Interface mutations in a minibinder designed against a PadR-family protein

Target sequence: MAREKFQTLTEQMFYILLCLQSECYGMDIMEKVRTMTNERVSVGPGTLYNLLESFVKAGMICETKVEGRRRNYLITDTGMQALETEYQRLTALTADYRQYVVSKGGHSDENNKTQI

Starting binder sequence: SPEIERRARGLVEAVRRAAANAESGRILLSRLRSAAKGRGDEEDLRVVRRAMEIFEEIVAAEQ

The predicted pose of the binder on its target:
Amino acid sequence: MAREKFQTLTEQMFYILLCLQSECYGMDIMEKVRTMTNERVSVGPGTLYNLLESFVKAGMICETKVEGRRRNYLITDTGMQALETEYQRLTALTADYRQYVVSKGGHSDENNKTQI
Amino acid sequence: SPEIERRARGLVEAVRRAAANAESGRILLSRLRSAAKGRGDEEDLRVVRRAMEIFEEIVAAEQ
């Protein structure tokens, strides 16, 4: 019995789409991802252009300028929705960690403690 | 300018393939116009403005 998988974004995909909220030259994306993540995330050229091609085919980004080998990209509404969906997924994950790990640690934020 | 026209038509094609509907296409083109203006790229700005005109002509013809 096959289980349907929830579609998620890898960290590389997430940060590439974040960079493309502004129109961006493809060659600049690698440096932007490295800079915005303080070097936590990097994307090699081959991986980058494979992901950009997949995003264009999925309608998540648009090729906005093609001059010879230079290509610019901009995120679409579909791509923004994918970012929002992933953000909500991650928000739920961190909230669950807080509820089931942090709160169980015995340092509740509740101010009203009663001793009996 | 024939080069502006050619680039504008290519951009319209890219936008129509990427956008789910006319409203999304207008939003994309508006964001591209703002980006070209922010860079001070007068040639790109002329391309995007012409693409917006062509896009509206196509949308109107389809209605």

The target is a transcription regulator PadR N-terminal domain-containing protein from Bacillota, and the binder is a helical minibinder of 63 residues. The site centres on target strands carrying Cys62, Thr64 and Leu74, bordered by the charged Glu23, Lys65 and Asp77. The binder meets it mainly through its first two helices. All structures and effects on binding described here are computed by structure prediction rather than measured. Each mutant is compared with the parent, meaning the best design up to that point.

Arg31→Trp, in binder helix 2, weakens the modelled interaction. In the parent, Arg31 hydrogen-bonds to the backbone of target Gln21 and Ile75 while resting against Leu74. The mutant cannot be placed reliably on the target, possibly because an indole ring cannot reproduce the hydrogen bonds of a guanidinium group.

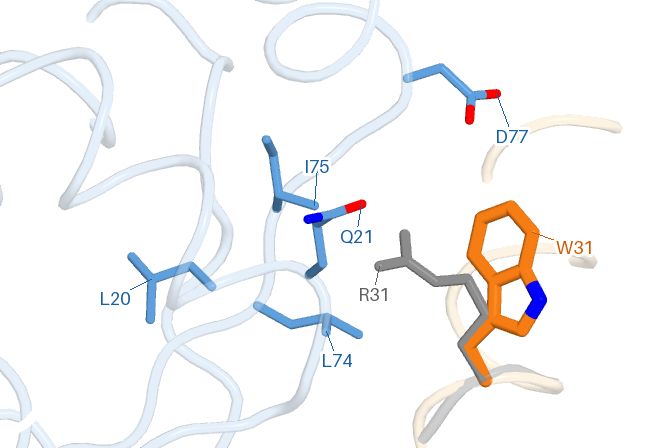
Arg31→Trp, with the old side chain in gray, the new one in orange, and target residues including Gln21, Leu74 and Ile75 in blue. The close-ups each come from a single predicted structure, whose polar contacts are dashed; the discussion ignores those that don't recur across predictions.

Ala18→Leu, in helix 1, gives a predicted loss. The alanine methyl sits against target Cys62, and with leucine no dependable binding mode emerges. There may be too little room here for a larger side chain.

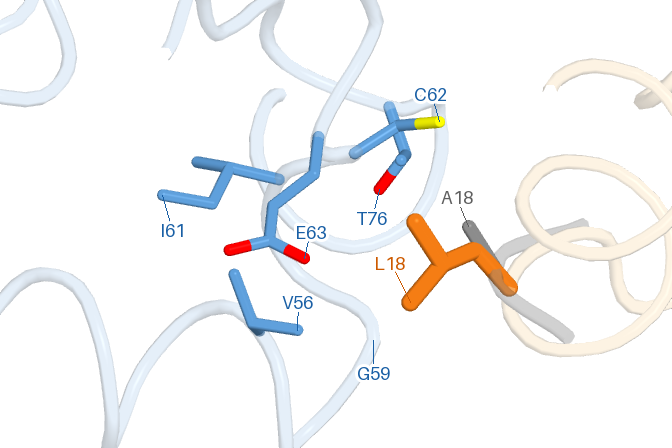
Ala18→Leu near target Gly59, Ile61, Cys62 and Thr76.

With Ala14→Arg, also in helix 1, the modelled interaction gets much stronger. Alanine only grazes target Cys62 and Glu63, whereas arginine hydrogen-bonds to the Glu63 backbone and lies against Glu63 and Val66. Its length appears to close a gap, bringing a hydrogen-bond donor to the target strand. This mutant becomes the parent.

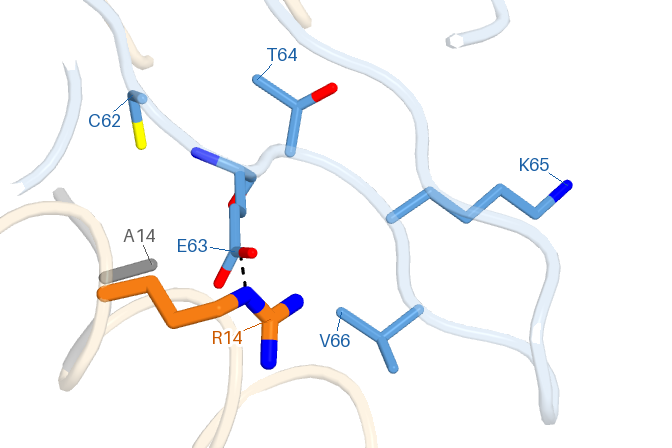
Ala14→Arg beside target residues Cys62 to Val66.

Ala19→Tyr + Arg31→Met produces a large predicted loss. In the parent, loop residue Ala19 only brushes target Arg3, while Arg31 bonds to the target backbone at two residues. The mutant has no trustworthy placement. Methionine's inability to donate those bonds is a plausible cause, but the tyrosine may also contribute.

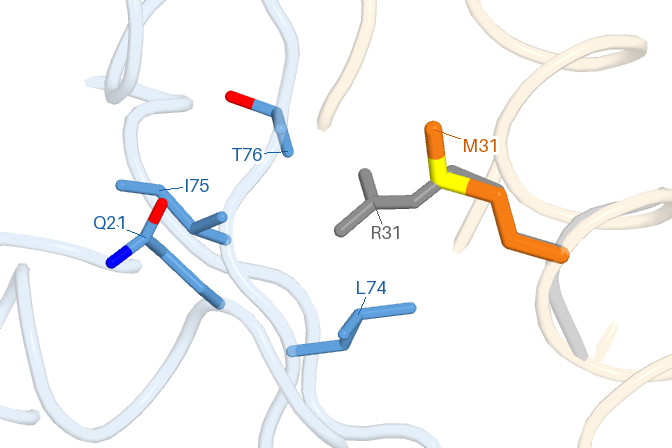
Arg31→Met with target Gln21, Leu74, Ile75 and Thr76.

Leu11→Asn, in helix 1, makes the modelled interaction much weaker. Leucine packs against target Thr64, but asparagine makes only marginal contact with Thr64 and Lys65. The smaller, polar amide probably fails to cover the nonpolar part of the threonine.

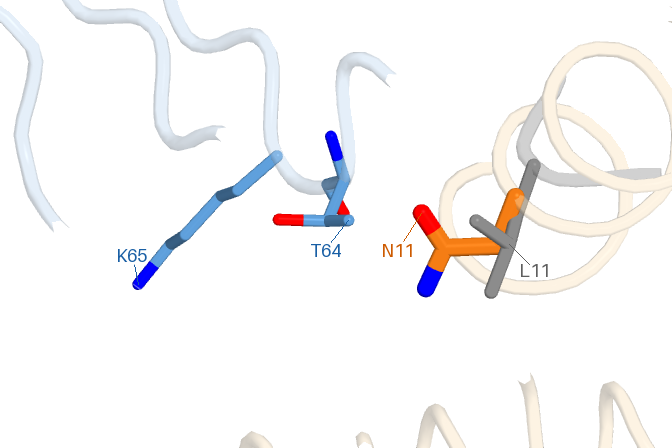
Leu11→Asn opposite target Thr64 and Lys65.

For Arg31→Tyr, the result is a large predicted loss. The mutant's position on the target is uncertain, so its contacts cannot be read. A rigid ring with one hydroxyl seems a poor substitute for an arginine that reaches the backbone of both target Gln21 and Ile75.

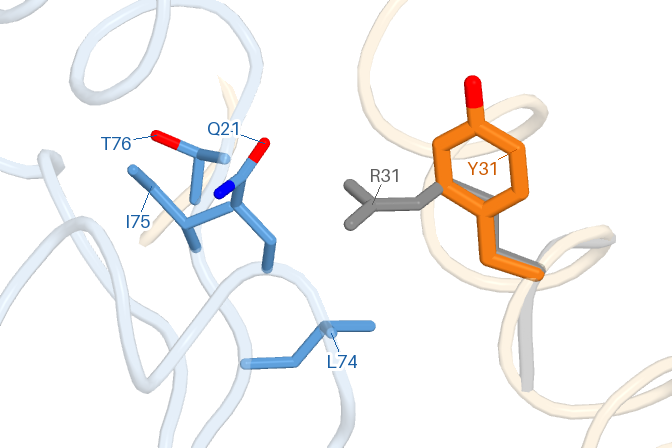
Arg31→Tyr with target Gln21, Leu74, Ile75 and Thr76.

Glu3→Arg + Ile27→Arg brings a predicted gain. Neither original residue contacts the target consistently. Arg27, in helix 2, now forms a salt bridge with target Asp77, while binder Arg3, in helix 1, just reaches target Glu67. The bridge is the more obvious explanation, although neither mutation is tested alone. Both are carried forward.

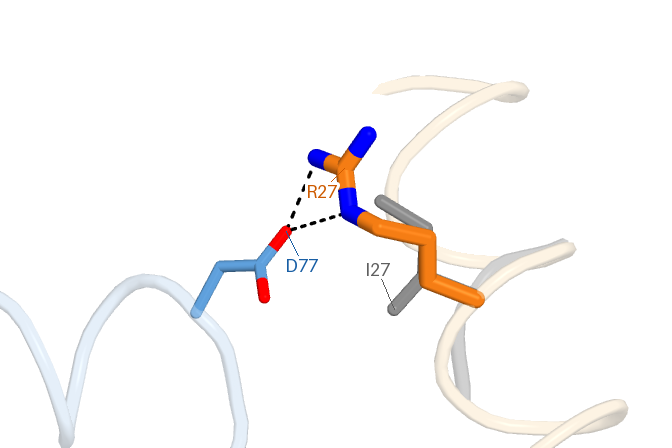
Ile27→Arg and target Asp77.

Arg14→Lys weakens the modelled interaction. Lysine still lies against target Glu63 and forms a salt bridge with it, and binder Ser24 gains packing against target Asp77. However, the backbone hydrogen bond and the contact with target Val66 disappear, suggesting that positive charge alone does not account for arginine's advantage.

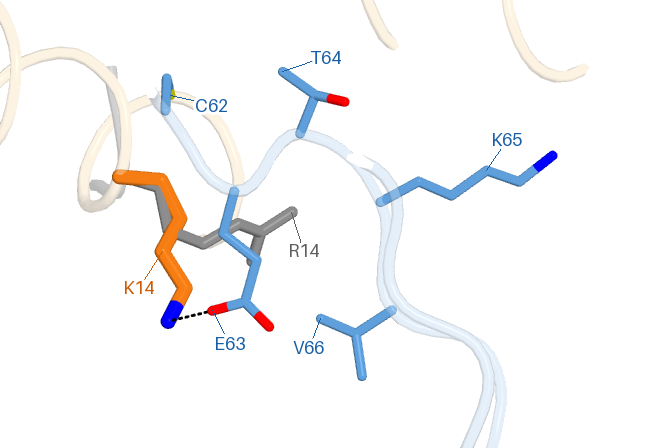
Arg14→Lys beside target residues Cys62 to Val66.

With Arg27→Asn + Arg31→Tyr, the modelled interaction gets much weaker. The salt bridge to target Asp77 dwindles to a glancing contact, Tyr31 finds no stable partner, and the binder shifts on the target. Because tyrosine at 31 is already unfavorable alone, the cost of Asn27 cannot be judged.

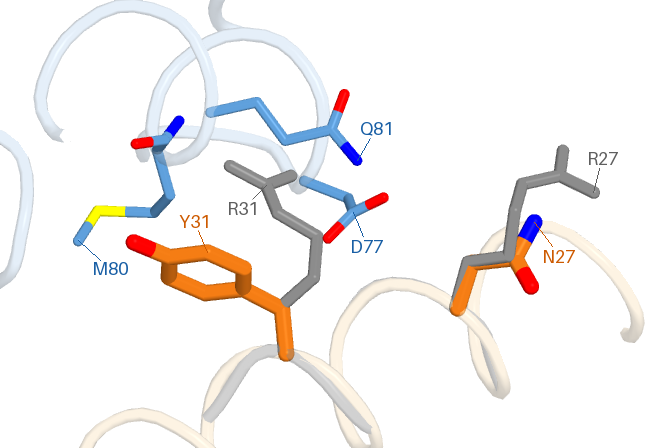
Arg27→Asn + Arg31→Tyr with target Asp77, Met80 and Gln81.

Ala20→Glu, in a binder loop, leaves the modelled interaction essentially unchanged. Glutamate hydrogen-bonds to target Thr78 where alanine has no regular contact, and binder Asp44 gains packing against target Lys65. A peripheral hydrogen bond may offer little over bonding to water. The parent keeps Ala20.

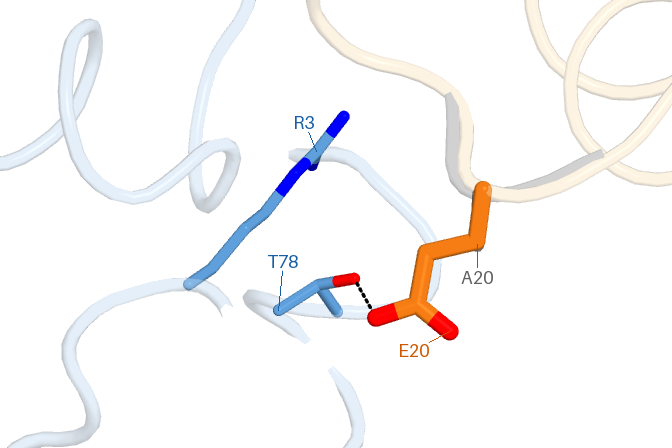
Ala20→Glu with target Arg3 and Thr78.

Leu32→Ile, in helix 2, strengthens the modelled interaction. Leucine touches target Glu23, Thr64 and Leu74, and isoleucine keeps only Thr64. Elsewhere, binder Ala35 settles against target Glu23 and binder Asp41 forms a salt bridge with target Lys65, although binder Arg39 nears that like-charged lysine and Arg14 loses its packing against target Glu63. The β-branched side chain may seat the helix more favorably, but the contacts give no clear explanation. Ile32 is carried forward.

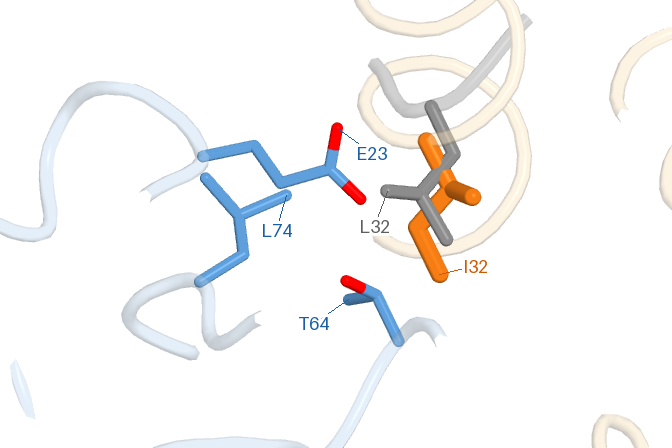
Leu32→Ile among target Glu23, Thr64 and Leu74.

Asp41→Asn, in the loop before helix 3, gives neither a predicted gain nor a loss. Removing the charge reduces the salt bridge with target Lys65 to a faint contact, so this bridge appears dispensable, perhaps because binder Asp44 pairs with the same lysine. Asp41 stays in the parent.

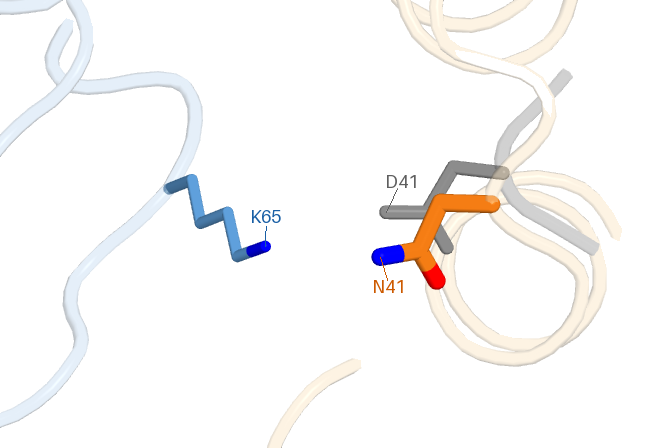
Asp41→Asn next to target Lys65.

Arg31→Leu causes a large predicted loss. Leucine packs against target Leu74 and Thr76 but cannot make the backbone hydrogen bonds. The binder shifts: its Arg7 pairs with target Glu67 and its Arg14 bonds to the target Lys65 backbone, while Leu11 and Arg14 lose their packing against target Thr64 and Val66, respectively. The Arg31 bonds therefore seem to help position the whole binder.

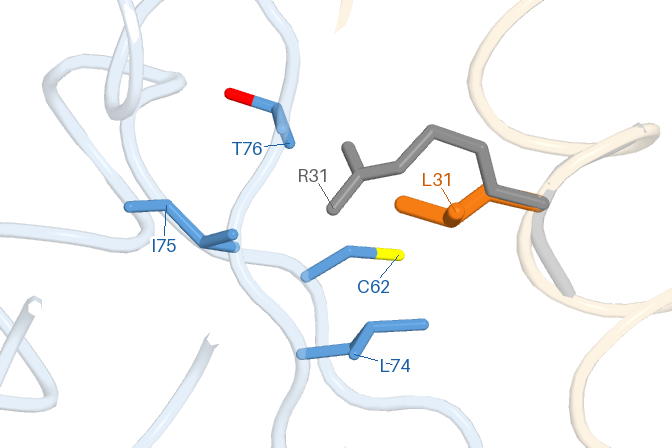
Arg31→Leu with target Cys62, Leu74, Ile75 and Thr76.

After Arg14→Tyr, the modelled interaction is much weaker. No reliable arrangement of the complex is found. The stiff aromatic side chain probably cannot follow arginine's path along target Val66 to the Glu63 backbone.

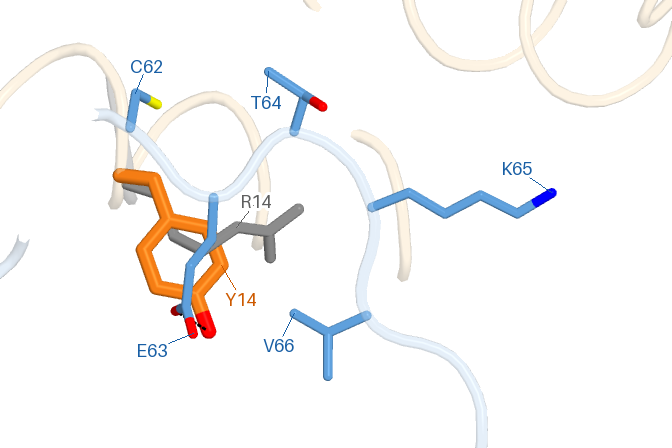
Arg14→Tyr beside target residues Cys62 to Val66.

Arg14→Met + Arg39→Lys leads to a large predicted loss. Methionine rests on target Glu63 with neither the backbone bond nor the Val66 contact. Lys39, in helix 2, preserves the salt bridge to target Glu23 and no longer sits close to target Lys65. The contacts point to position 14, though the two effects are not separated.

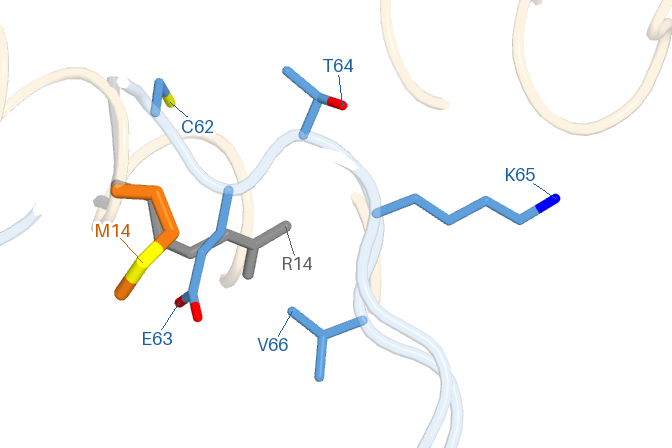
Arg14→Met beside target residues Cys62 to Val66.

Leu11→Asp + Ala18→Val greatly weakens the modelled interaction, and the binder cannot be positioned with confidence. Aspartate would put a charge where leucine covers target Thr64, and valine would add bulk against target Cys62. Either or both could be responsible.

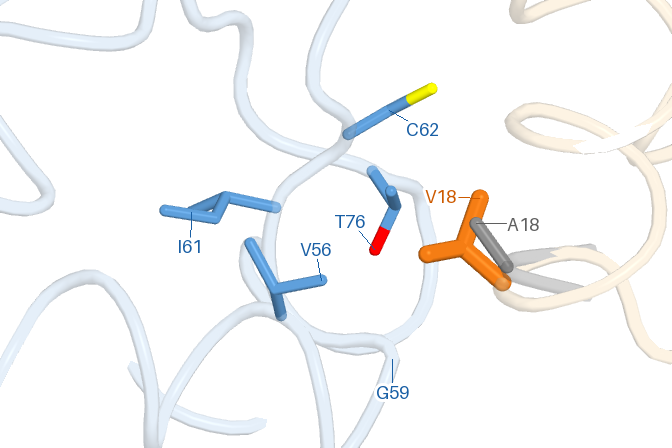
Ala18→Val near target Gly59, Ile61, Cys62 and Thr76.

For Leu11→Arg + Arg14→Ile, the predicted loss is large. Arg11 exchanges packing against target Thr64 for a hydrogen bond to its backbone, while Ile14 only skims target Cys62 and Glu63. Binder Asp44 also loses its packing and salt bridge with target Lys65. An arginine one helical turn away apparently does not make up for the original pair.

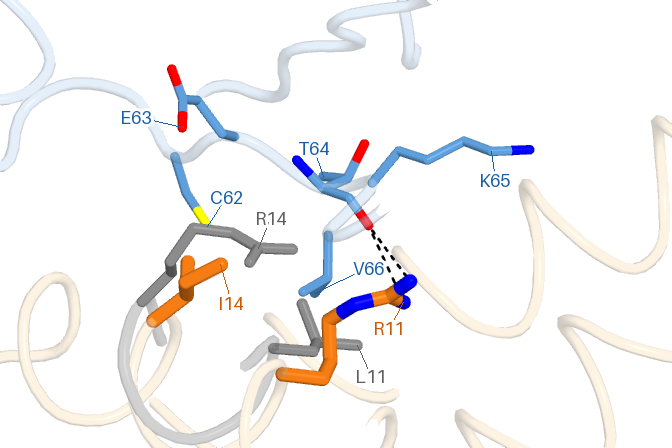
Leu11→Arg + Arg14→Ile beside target residues Cys62 to Val66.

Arg14→Gln makes the modelled interaction much weaker. Glutamine lies against target Glu63 but misses both the backbone hydrogen bond and Val66. Although it can donate hydrogen bonds, it is shorter than arginine and uncharged, which may explain the difference.

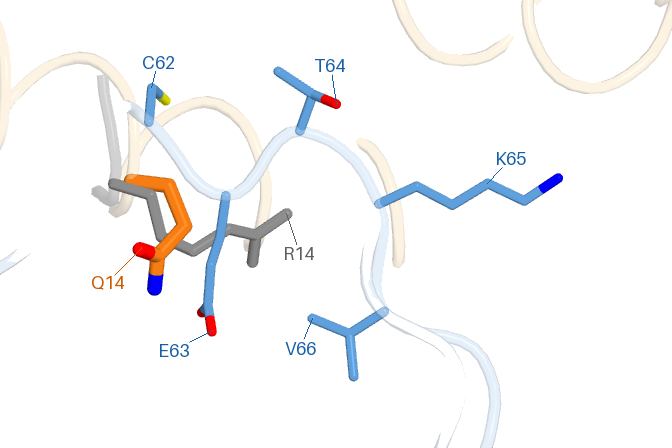
Arg14→Gln beside target residues Cys62 to Val66.

The best design of the series carries Glu3→Arg + Ala14→Arg + Ile27→Arg + Leu32→Ile. Its interface is modelled with confidence and represents a large predicted gain over the start.

Final binder sequence: SPRIERRARGLVERVRRAAANAESGRRLLSRIRSAAKGRGDEEDLRVVRRAMEIFEEIVAAEQ

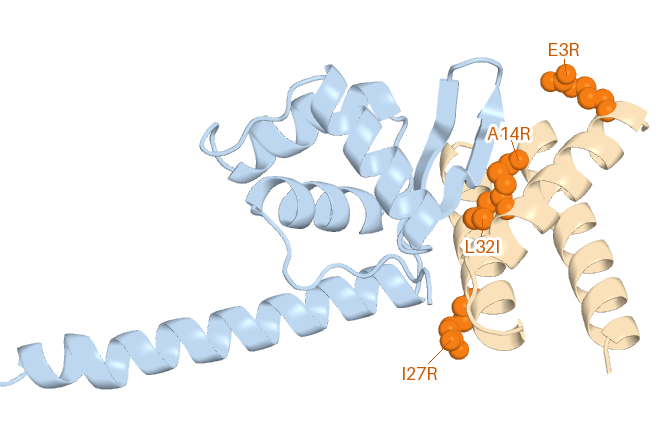
The final complex, with the target in pale blue, the binder in pale orange, and side chains that differ from the start as orange spheres.

Against this target, the predictions favor two binder arginines that hydrogen-bond to backbone while packing against a hydrophobic side chain. Arg14 does so at target Glu63 and Val66, and Arg31 at target Gln21, Ile75 and Leu74. Between them, the favored binder surface is nonpolar and closely fitted: Leu11 and Ile32 over target Thr64, and a small Ala18 against target Cys62. Binder Leu28, which is not varied, covers target Cys62 and Leu74.

At the rim, the favored design matches the target's charges, with binder Arg27, Arg39 and Asp44 facing target Asp77, Glu23 and Lys65, respectively. Their individual contributions are not isolated, and the polar contacts from binder loop positions 20 and 41 make little predicted difference. The predictions argue against extra bulk at binder position 18, a polar residue at 11, and replacing the arginine at 14 or 31, including with lysine at 14.